A minibinder against a FAS1-like dehydratase domain

A histidine, set in an exposed strand with helices alongside, was the landmark of the site on this FAS1-like dehydratase domain-containing protein from Actinomycetota. The starting 63-residue minibinder paired a strand with that edge and laid a helix beside it. All structures and binding changes here were computed by a model, not measured.

Target: MLAPDSVGRTFAGADSISITQSEIDAFAAVIGETDTAIAPPTFTIRISLDQFQNILTKPEIGLDWSRLVHGDQKFEIFSAVKAGDSLSCSATIESYRMAAGNEIVSVRSDLHRGAELVISSWSTLVVRA

Starting binder: MSYFDKDGKPLIIEMKFALNENDFFIVKKFSSDYEDPKEERRLIKQMLYELAKRYGKKVASLR

In silico complex, binder last:
Amino acid sequence: MLAPDSVGRTFAGADSISITQSEIDAFAAVIGETDTAIAPPTFTIRISLDQFQNILTKPEIGLDWSRLVHGDQKFEIFSAVKAGDSLSCSATIESYRMAAGNEIVSVRSDLHRGAELVISSWSTLVVRA
Amino acid sequence: MSYFDKDGKPLIIEMKFALNENDFFIVKKFSSDYEDPKEERRLIKQMLYELAKRYGKKVASLR
């Protein structure tokens, strides 16, 4: 079960993450896209999920990632991402509830390039019973 | 390739995912500022494969 005092907390990544062309190419390759001058608009889900997994599986939070499924997803994209960018990620646990033995967690991810907000996203994560 | 609105407004993309009876990822809902079904299918496919990989699941057929 999620620790009750986790709601409303914001967790910042320790370091900025450098974006490489090979990461962008690999993400685009799933659909055969070879024009990768900018990342696909959903590319940064990789960064957000890495941070969510690191935060939510810590012992003091205690979510079981192996039972996790993705529900709702929203992106608000303000700027394109490209190779050579350095992005910082912060994640906020916005809500938590129990329904029929499932844990339902809403998490927000904010990505900045320096002071510039690049993408905000919201994910609903469901830990199934 | 341009996935970005030139007017400075954010590009909004919304999706709803679930698992089917076989524990495969499916998309149940998609909404975006795109008006091109080809781009919609591309974005859905990219997300389904990334999420399936992350959660150790498979993707249902997209047809």

The histidine was target H70. Binder residues 11 to 17 ran along target I77 to G71, while the binder helix faced target F27, I31, I45 and L49. Every substitution below is in the binder. Each variant was made from the template, the best design so far, and was carried forward only if it improved on it.

The first variant was M1F + L19A + Y34P + Q46M. M1 had grazed target I38, L19 touched V69, Y34 lay on P41, and Q46 met F27, I31 and P40. Predicted binding was much weaker. F1 settled on target I38, but contacts with V69 and P40 faded and P34 left the interface, losses that probably added up.

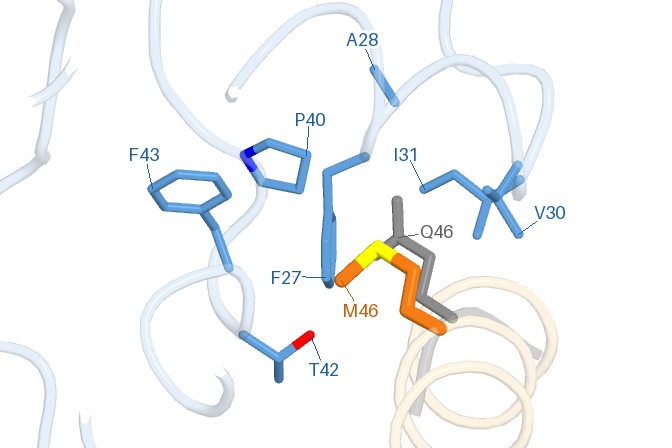
Q46M near target F27, I31 and P40, with the old side chain gray, the new one orange and target residues blue. In every panel, a dashed line is a polar contact in that particular model; a bond that most other predictions lack is treated as absent in the text.

E14R + R42M + E50K changed a strand residue lying on target K74, an arginine paired with target E33, and a glutamate against target F27, I45 and R46. By the model, this variant was far less likely to bind. It had no reliable pose; positive charges placed near target K74 and R46 may have been repelled.

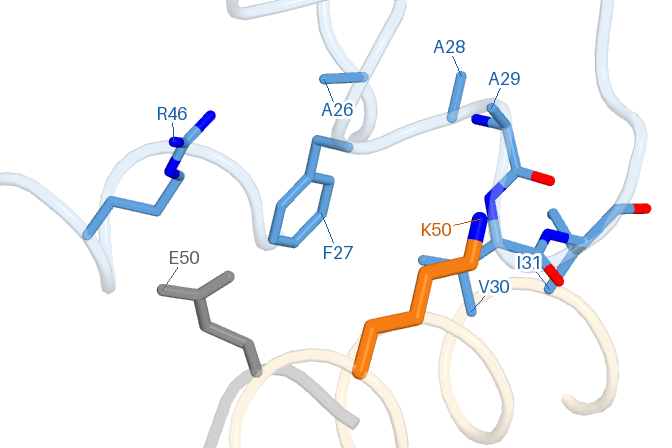
E50K, overlaid on the template's pose, near target F27 and R46.

In N22D + F25L + K57I, only F25 had touched the target, at H70. The set was predicted to be tolerated. None of the new residues made steady contact, suggesting that the ring at 25 was dispensable.

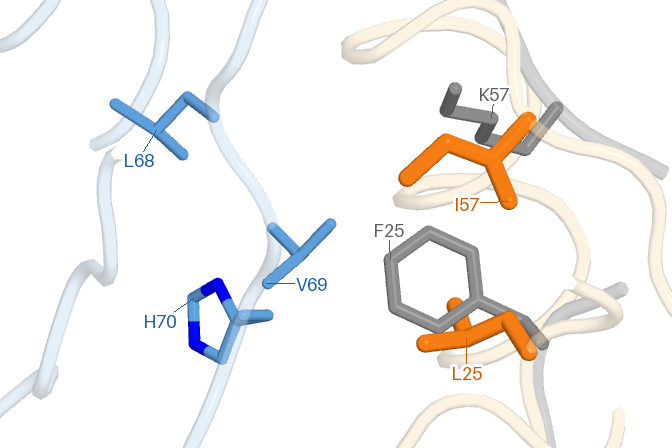
F25L and K57I with target L68, V69 and H70.

Next came Y3F + E50F + R54S. Y3 had rested on target P41, E50 on F27, I45 and R46, and R54 on L49 and W65, with a salt bridge to D50. Predicted binding was essentially unchanged. F3 spread to target I38, I77 and A80, and F50 reached L49, so either the new packing offset the lost salt bridge or that bridge mattered little.

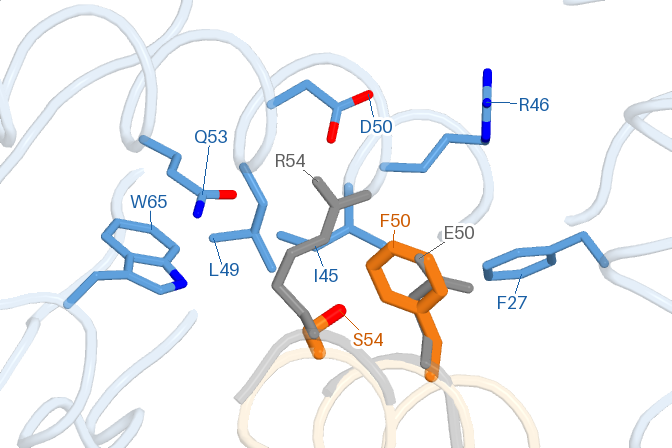
E50F and R54S with target F27, I45, L49 and D50.

F4Y + L51W + R54Y altered that arginine along with F4, on target I77, F78 and S79, and L51, on target H70. This was expected to be a weaker binder. Y54 hydrogen-bonded to target L49 and D50, but Y4 kept only S79, and binder E50 lost target R46. The larger rings may have fitted poorly.

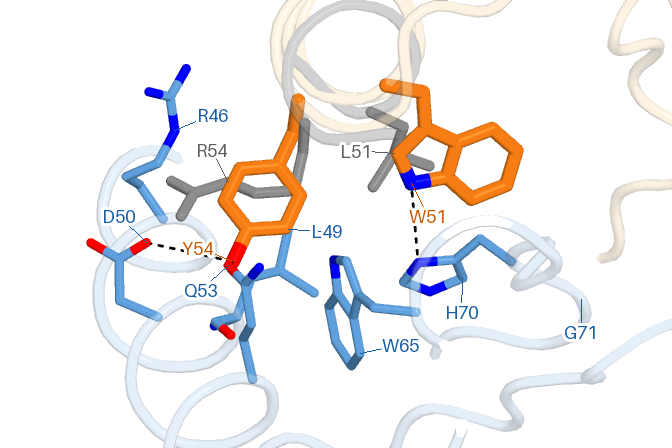
R54Y and L51W with target L49, D50, W65 and H70.

P10W + I13E + Y34Q + L51M replaced residues touching target E76 and F78 (P10), P41 and F75 (I13), P41 (Y34) and H70 (L51). The model made binding far less likely and found no dependable pose. A carboxylate in the nonpolar place of I13 was a plausible cause.

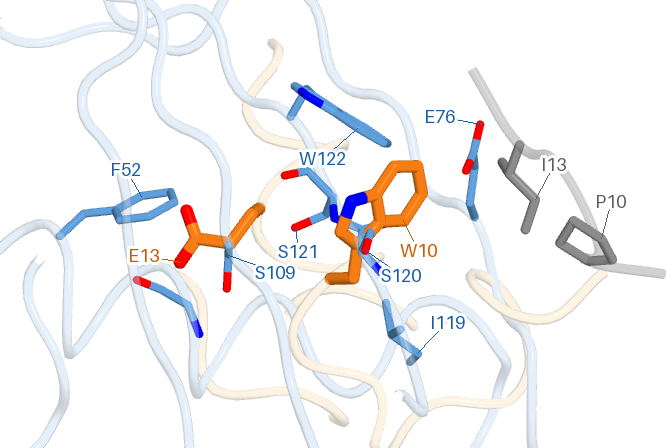
I13E and P10W, overlaid on the template's pose, with target F52, E76 and W122.

In I12D + F17L + R54Y, I12 had brushed target K74 to E76, F17 had covered H70, and R54 had paired with D50. The combination was predicted to be severely damaging. L17 kept its contacts and Y54 formed hydrogen bonds, but D12 sat close to target E76, where like charges probably repelled.

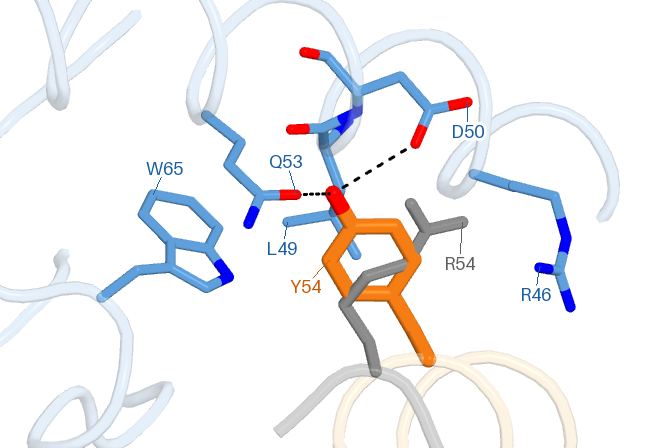
R54Y with target L49, D50 and Q53.

S2A + Y3W + L11F + I12F changed light contacts at 2 and 12, along with Y3 on target P41 and L11 on target I77. Predicted binding stayed about level. W3 added target I38 and I77, and F12 lay on K74, while F11 kept only its backbone bond to I77. This end seemed to accommodate large nonpolar groups.

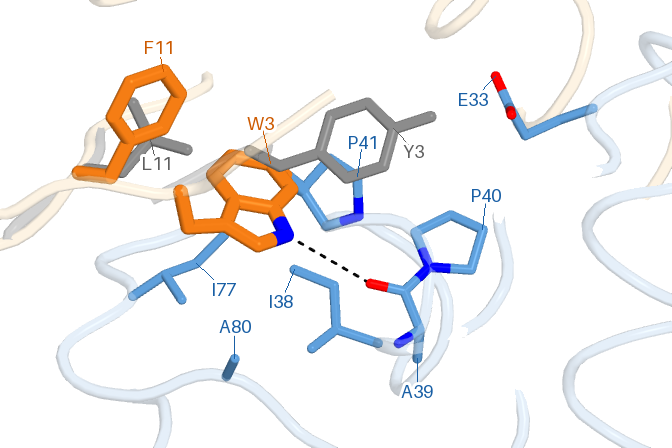
Y3W and L11F with target I38, P41 and I77.

I12L + K45L + L51V + R54V paired another change at 12 with three in the helix, at residues touching target I31, H70 and the L49 and D50 patch, respectively. The variant was predicted to bind more weakly. L45 scarcely reached target I31, and V54 lost D50 and W65. Valine also favors helices poorly, which may have contributed.

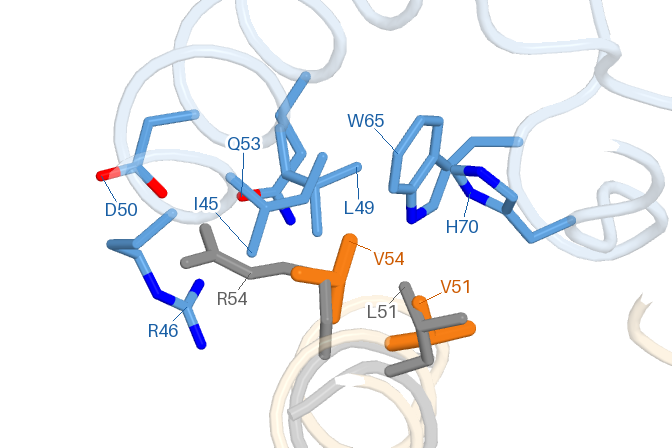
R54V and L51V with target L49, D50, W65 and H70.

In F25I + E39L + L43M, F25 had touched target H70, E39 had no steady partner, and L43 lay on target P41. Predicted binding was stronger, and this variant became the template. M43 moved onto target T42, while I25 and L39 made no lasting contact. Binder M15 gained target F75 and binder F17 gained Q73, so a subtle reseating may explain the result, though no single substitution could be credited.

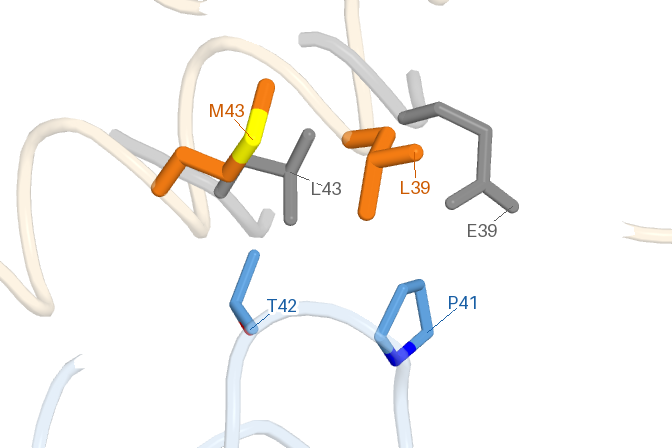
L43M and E39L with target P41 and T42.

M15Q + Y34Q + M43F followed. M15 had lain on target Q73 and F75, Y34 had skimmed P41 and T42, and M43 sat on T42. A weaker binder was expected. Q34 lost contact, F43 shifted to target P41, and Q15 kept only its backbone bond, perhaps being too polar for target F75.

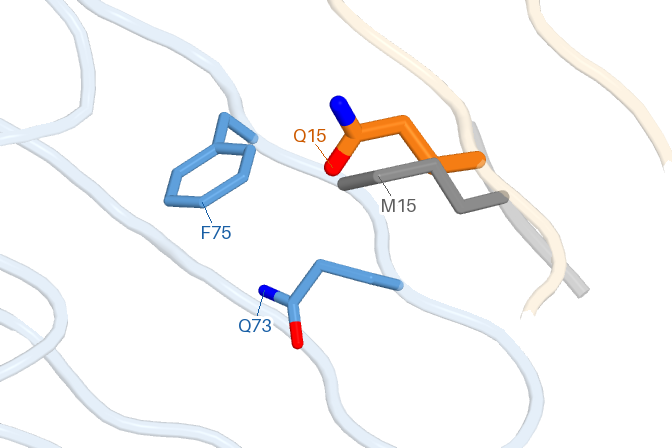
M15Q with target Q73 and F75.

In L11G + F17M + L51Y, L11 had been bonded to the backbone of target I77, F17 touched H70 and Q73, and L51 touched L49 and H70. The set was predicted to be damaging. The backbone bonds survived and Y51 hydrogen-bonded to target Q73, although M17 lost that residue. The contacts explained little; glycine may have loosened the strand.

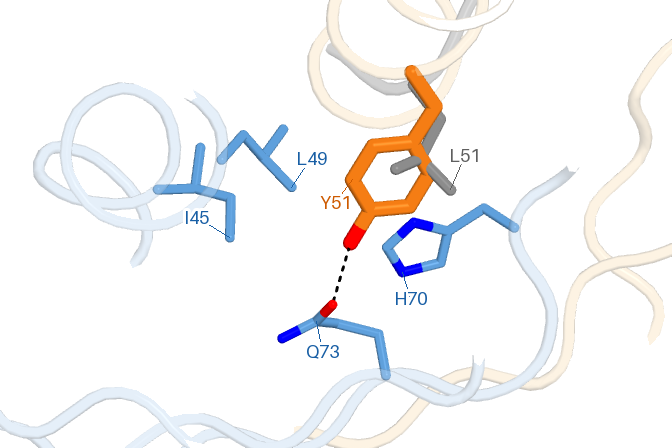
L51Y with target L49, H70 and Q73.

M1Q + L11K + F17Q + L51M revisited those positions and added M1, then on target I38. Predicted binding was far weaker. Q17 hydrogen-bonded to the target backbone but no longer covered H70, M51 left L49, and Q1 lost contact. Polar bonds apparently could not replace nonpolar packing.

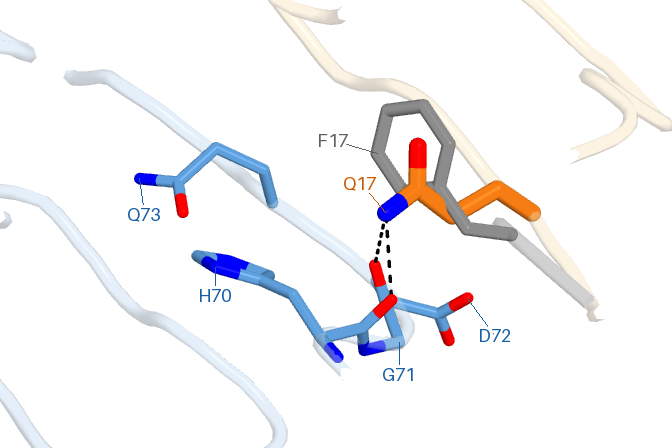
F17Q with target H70, G71 and D72.

Then came D33N + R42K + Q46G + R54A. Binder D33 had no steady contact, R42 and Q46 bonded to the backbones of target I31 and T42, and R54 paired with target D50. The variant was predicted to bind more tightly and became the template. K42 formed a salt bridge with target E33, G46 made only glancing contacts, and A54 kept L49 and a backbone bond to W65. Smaller residues may have let the helix settle, as binder M43 gained target P41 and binder K45 regained I31.

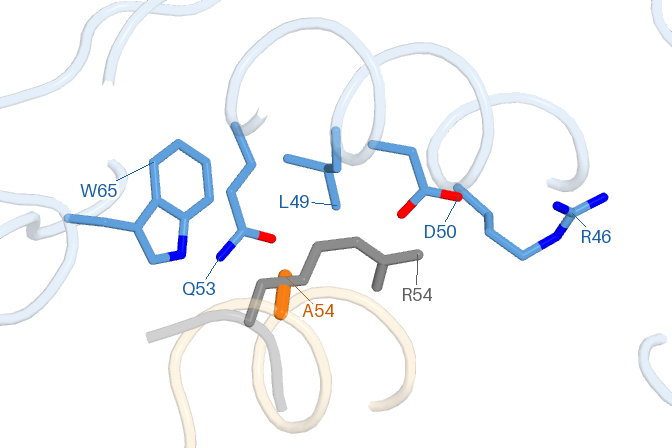
R54A with target L49, D50 and W65.

L11S + M15R + K42V + K45L replaced strand residues on target P41, I77 and F75, and lysines holding target V30, I31 and E33. Binding became much less likely, by the model, and no convincing pose emerged. Strand packing and helix contacts were probably lost together.

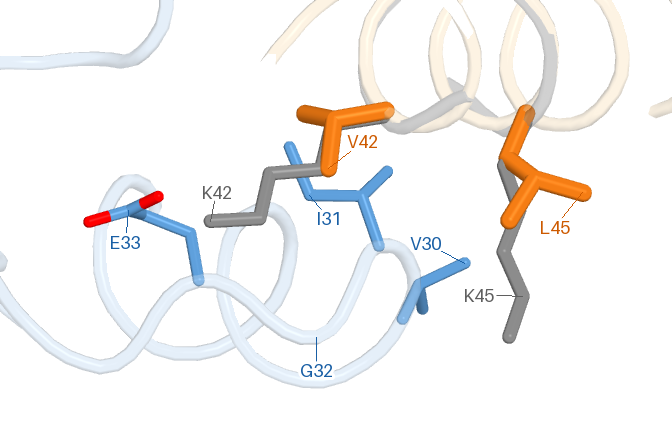
K42V and K45L with target V30, I31 and E33.

In K42R + Y49R + E50K, K42 had paired with target E33, Y49 lay on V30, and E50 on F27 and I45. Predicted binding was weaker. R42 kept the salt bridge, but R49 barely reached target V30, and K50 turned to target D50 and Q53. Its new salt bridge seemed a poor exchange for the lost packing.

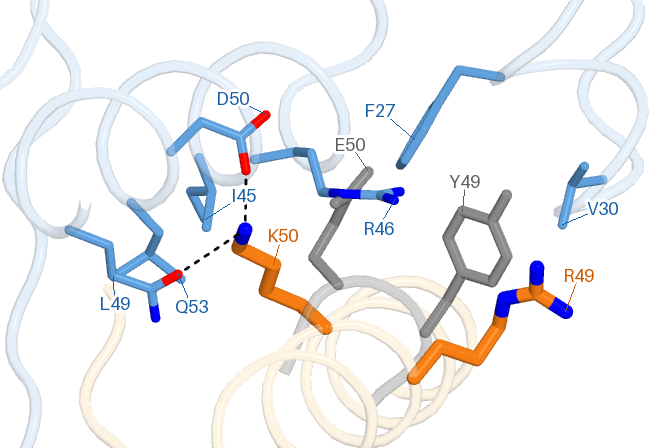
E50K and Y49R with target F27, V30, I45 and D50.

F17L + M47L + Y49A changed the residues on target H70, on T42, I45, Q73 and F75, and on V30, respectively. The model predicted that it would bind more weakly. L17 no longer packed on target H70, L47 lost Q73, and A49 hardly touched V30, suggesting that the shorter side chains underfilled the interface.

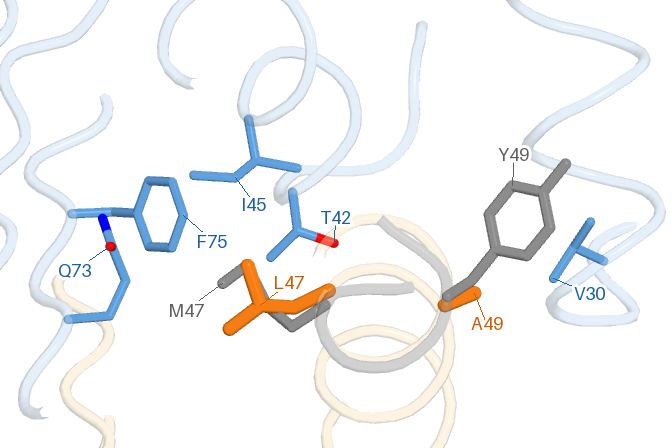
M47L and Y49A with target V30, I45, Q73 and F75.

In E50D + L51Y + Y55F, E50 had touched target F27 and I45, and L51 touched L49 and H70. Y55 had nestled among target W65, L68 and H70, hydrogen-bonding to the histidine. A much weaker binder was expected. Binder D50 lost target F27, Y51 reached F75, and F55 moved to L49 and Q53. The missing hydroxyl, or crowding by Y51, may have dislodged that ring.

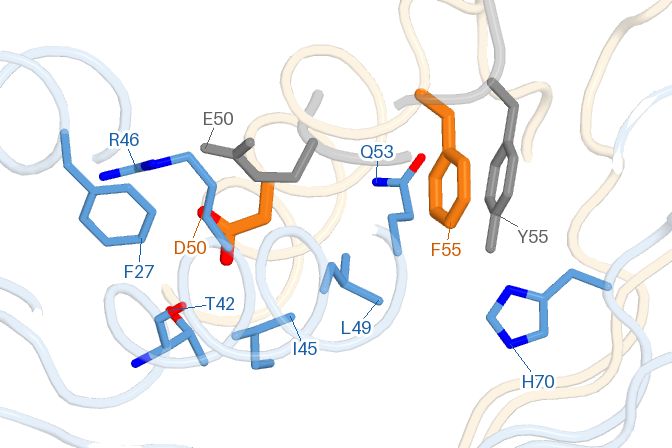
Y55F and E50D with target F27, L49, Q53 and H70.

M15V + K42N + E50Y altered the residues against target F75, E33, and F27 and I45, respectively. The change was predicted to be damaging. Y50 added target F43 and R46, but V15 lost F75 and N42 made only a hydrogen bond to E33. Those losses probably outweighed the extra packing.

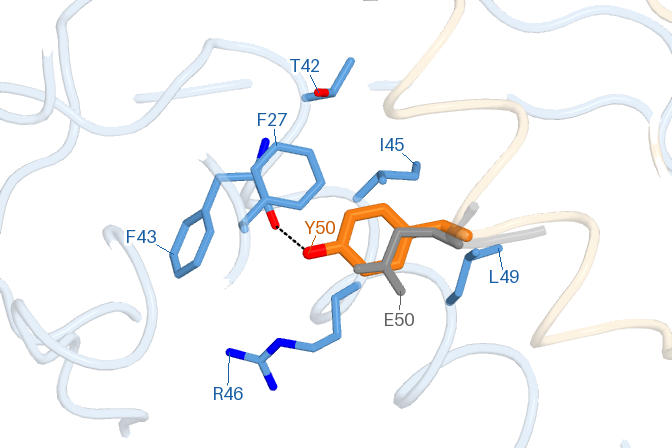
E50Y with target F27, F43, I45 and R46.

The best design carried F25I + E39L + L43M and D33N + R42K + Q46G + R54A. It had a confidently modelled interface and was predicted to bind more tightly than the start.

Final binder: MSYFDKDGKPLIIEMKFALNENDFIIVKKFSSNYEDPKLERKMIKGMLYELAKAYGKKVASLR

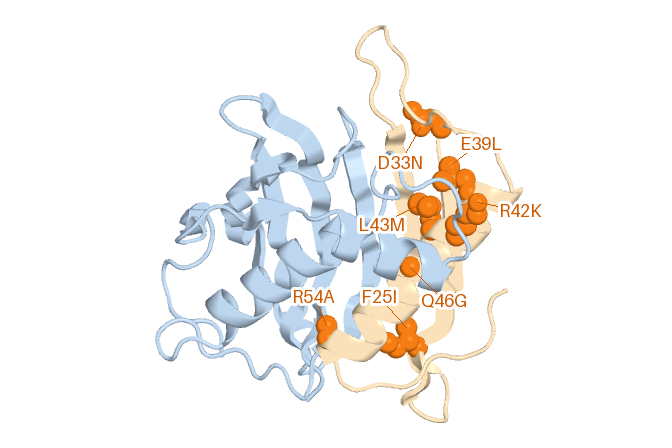
The final complex, with the target pale blue, the binder pale orange and side chains that differ from the start as orange spheres.

Because substitutions always came in groups, the preferences at single positions remained inferences. The predictions favored a binder strand paired with target G71 to I77, carrying nonpolar side chains at 11, 13 and 15 toward target P41, F75 and I77. Around target H70 they favored F17, L51 and Y55; every variant that changed one of these had weaker predicted binding. Along the binder helix they favored a positive charge at 42 for target E33, K45 and Y49 against target I31 and V30, methionines at 43 and 47, and small residues at 46 and 54. Position 50 seemed to need a side chain that reached target F27 and I45, while 3 and 25 allowed some variety. The things to avoid, by these predictions, were polar replacements on the strand's packing face, an acid beside target E76, lysine at 50, large rings at 51 or 54, and new hydrogen bonds bought at the cost of packing.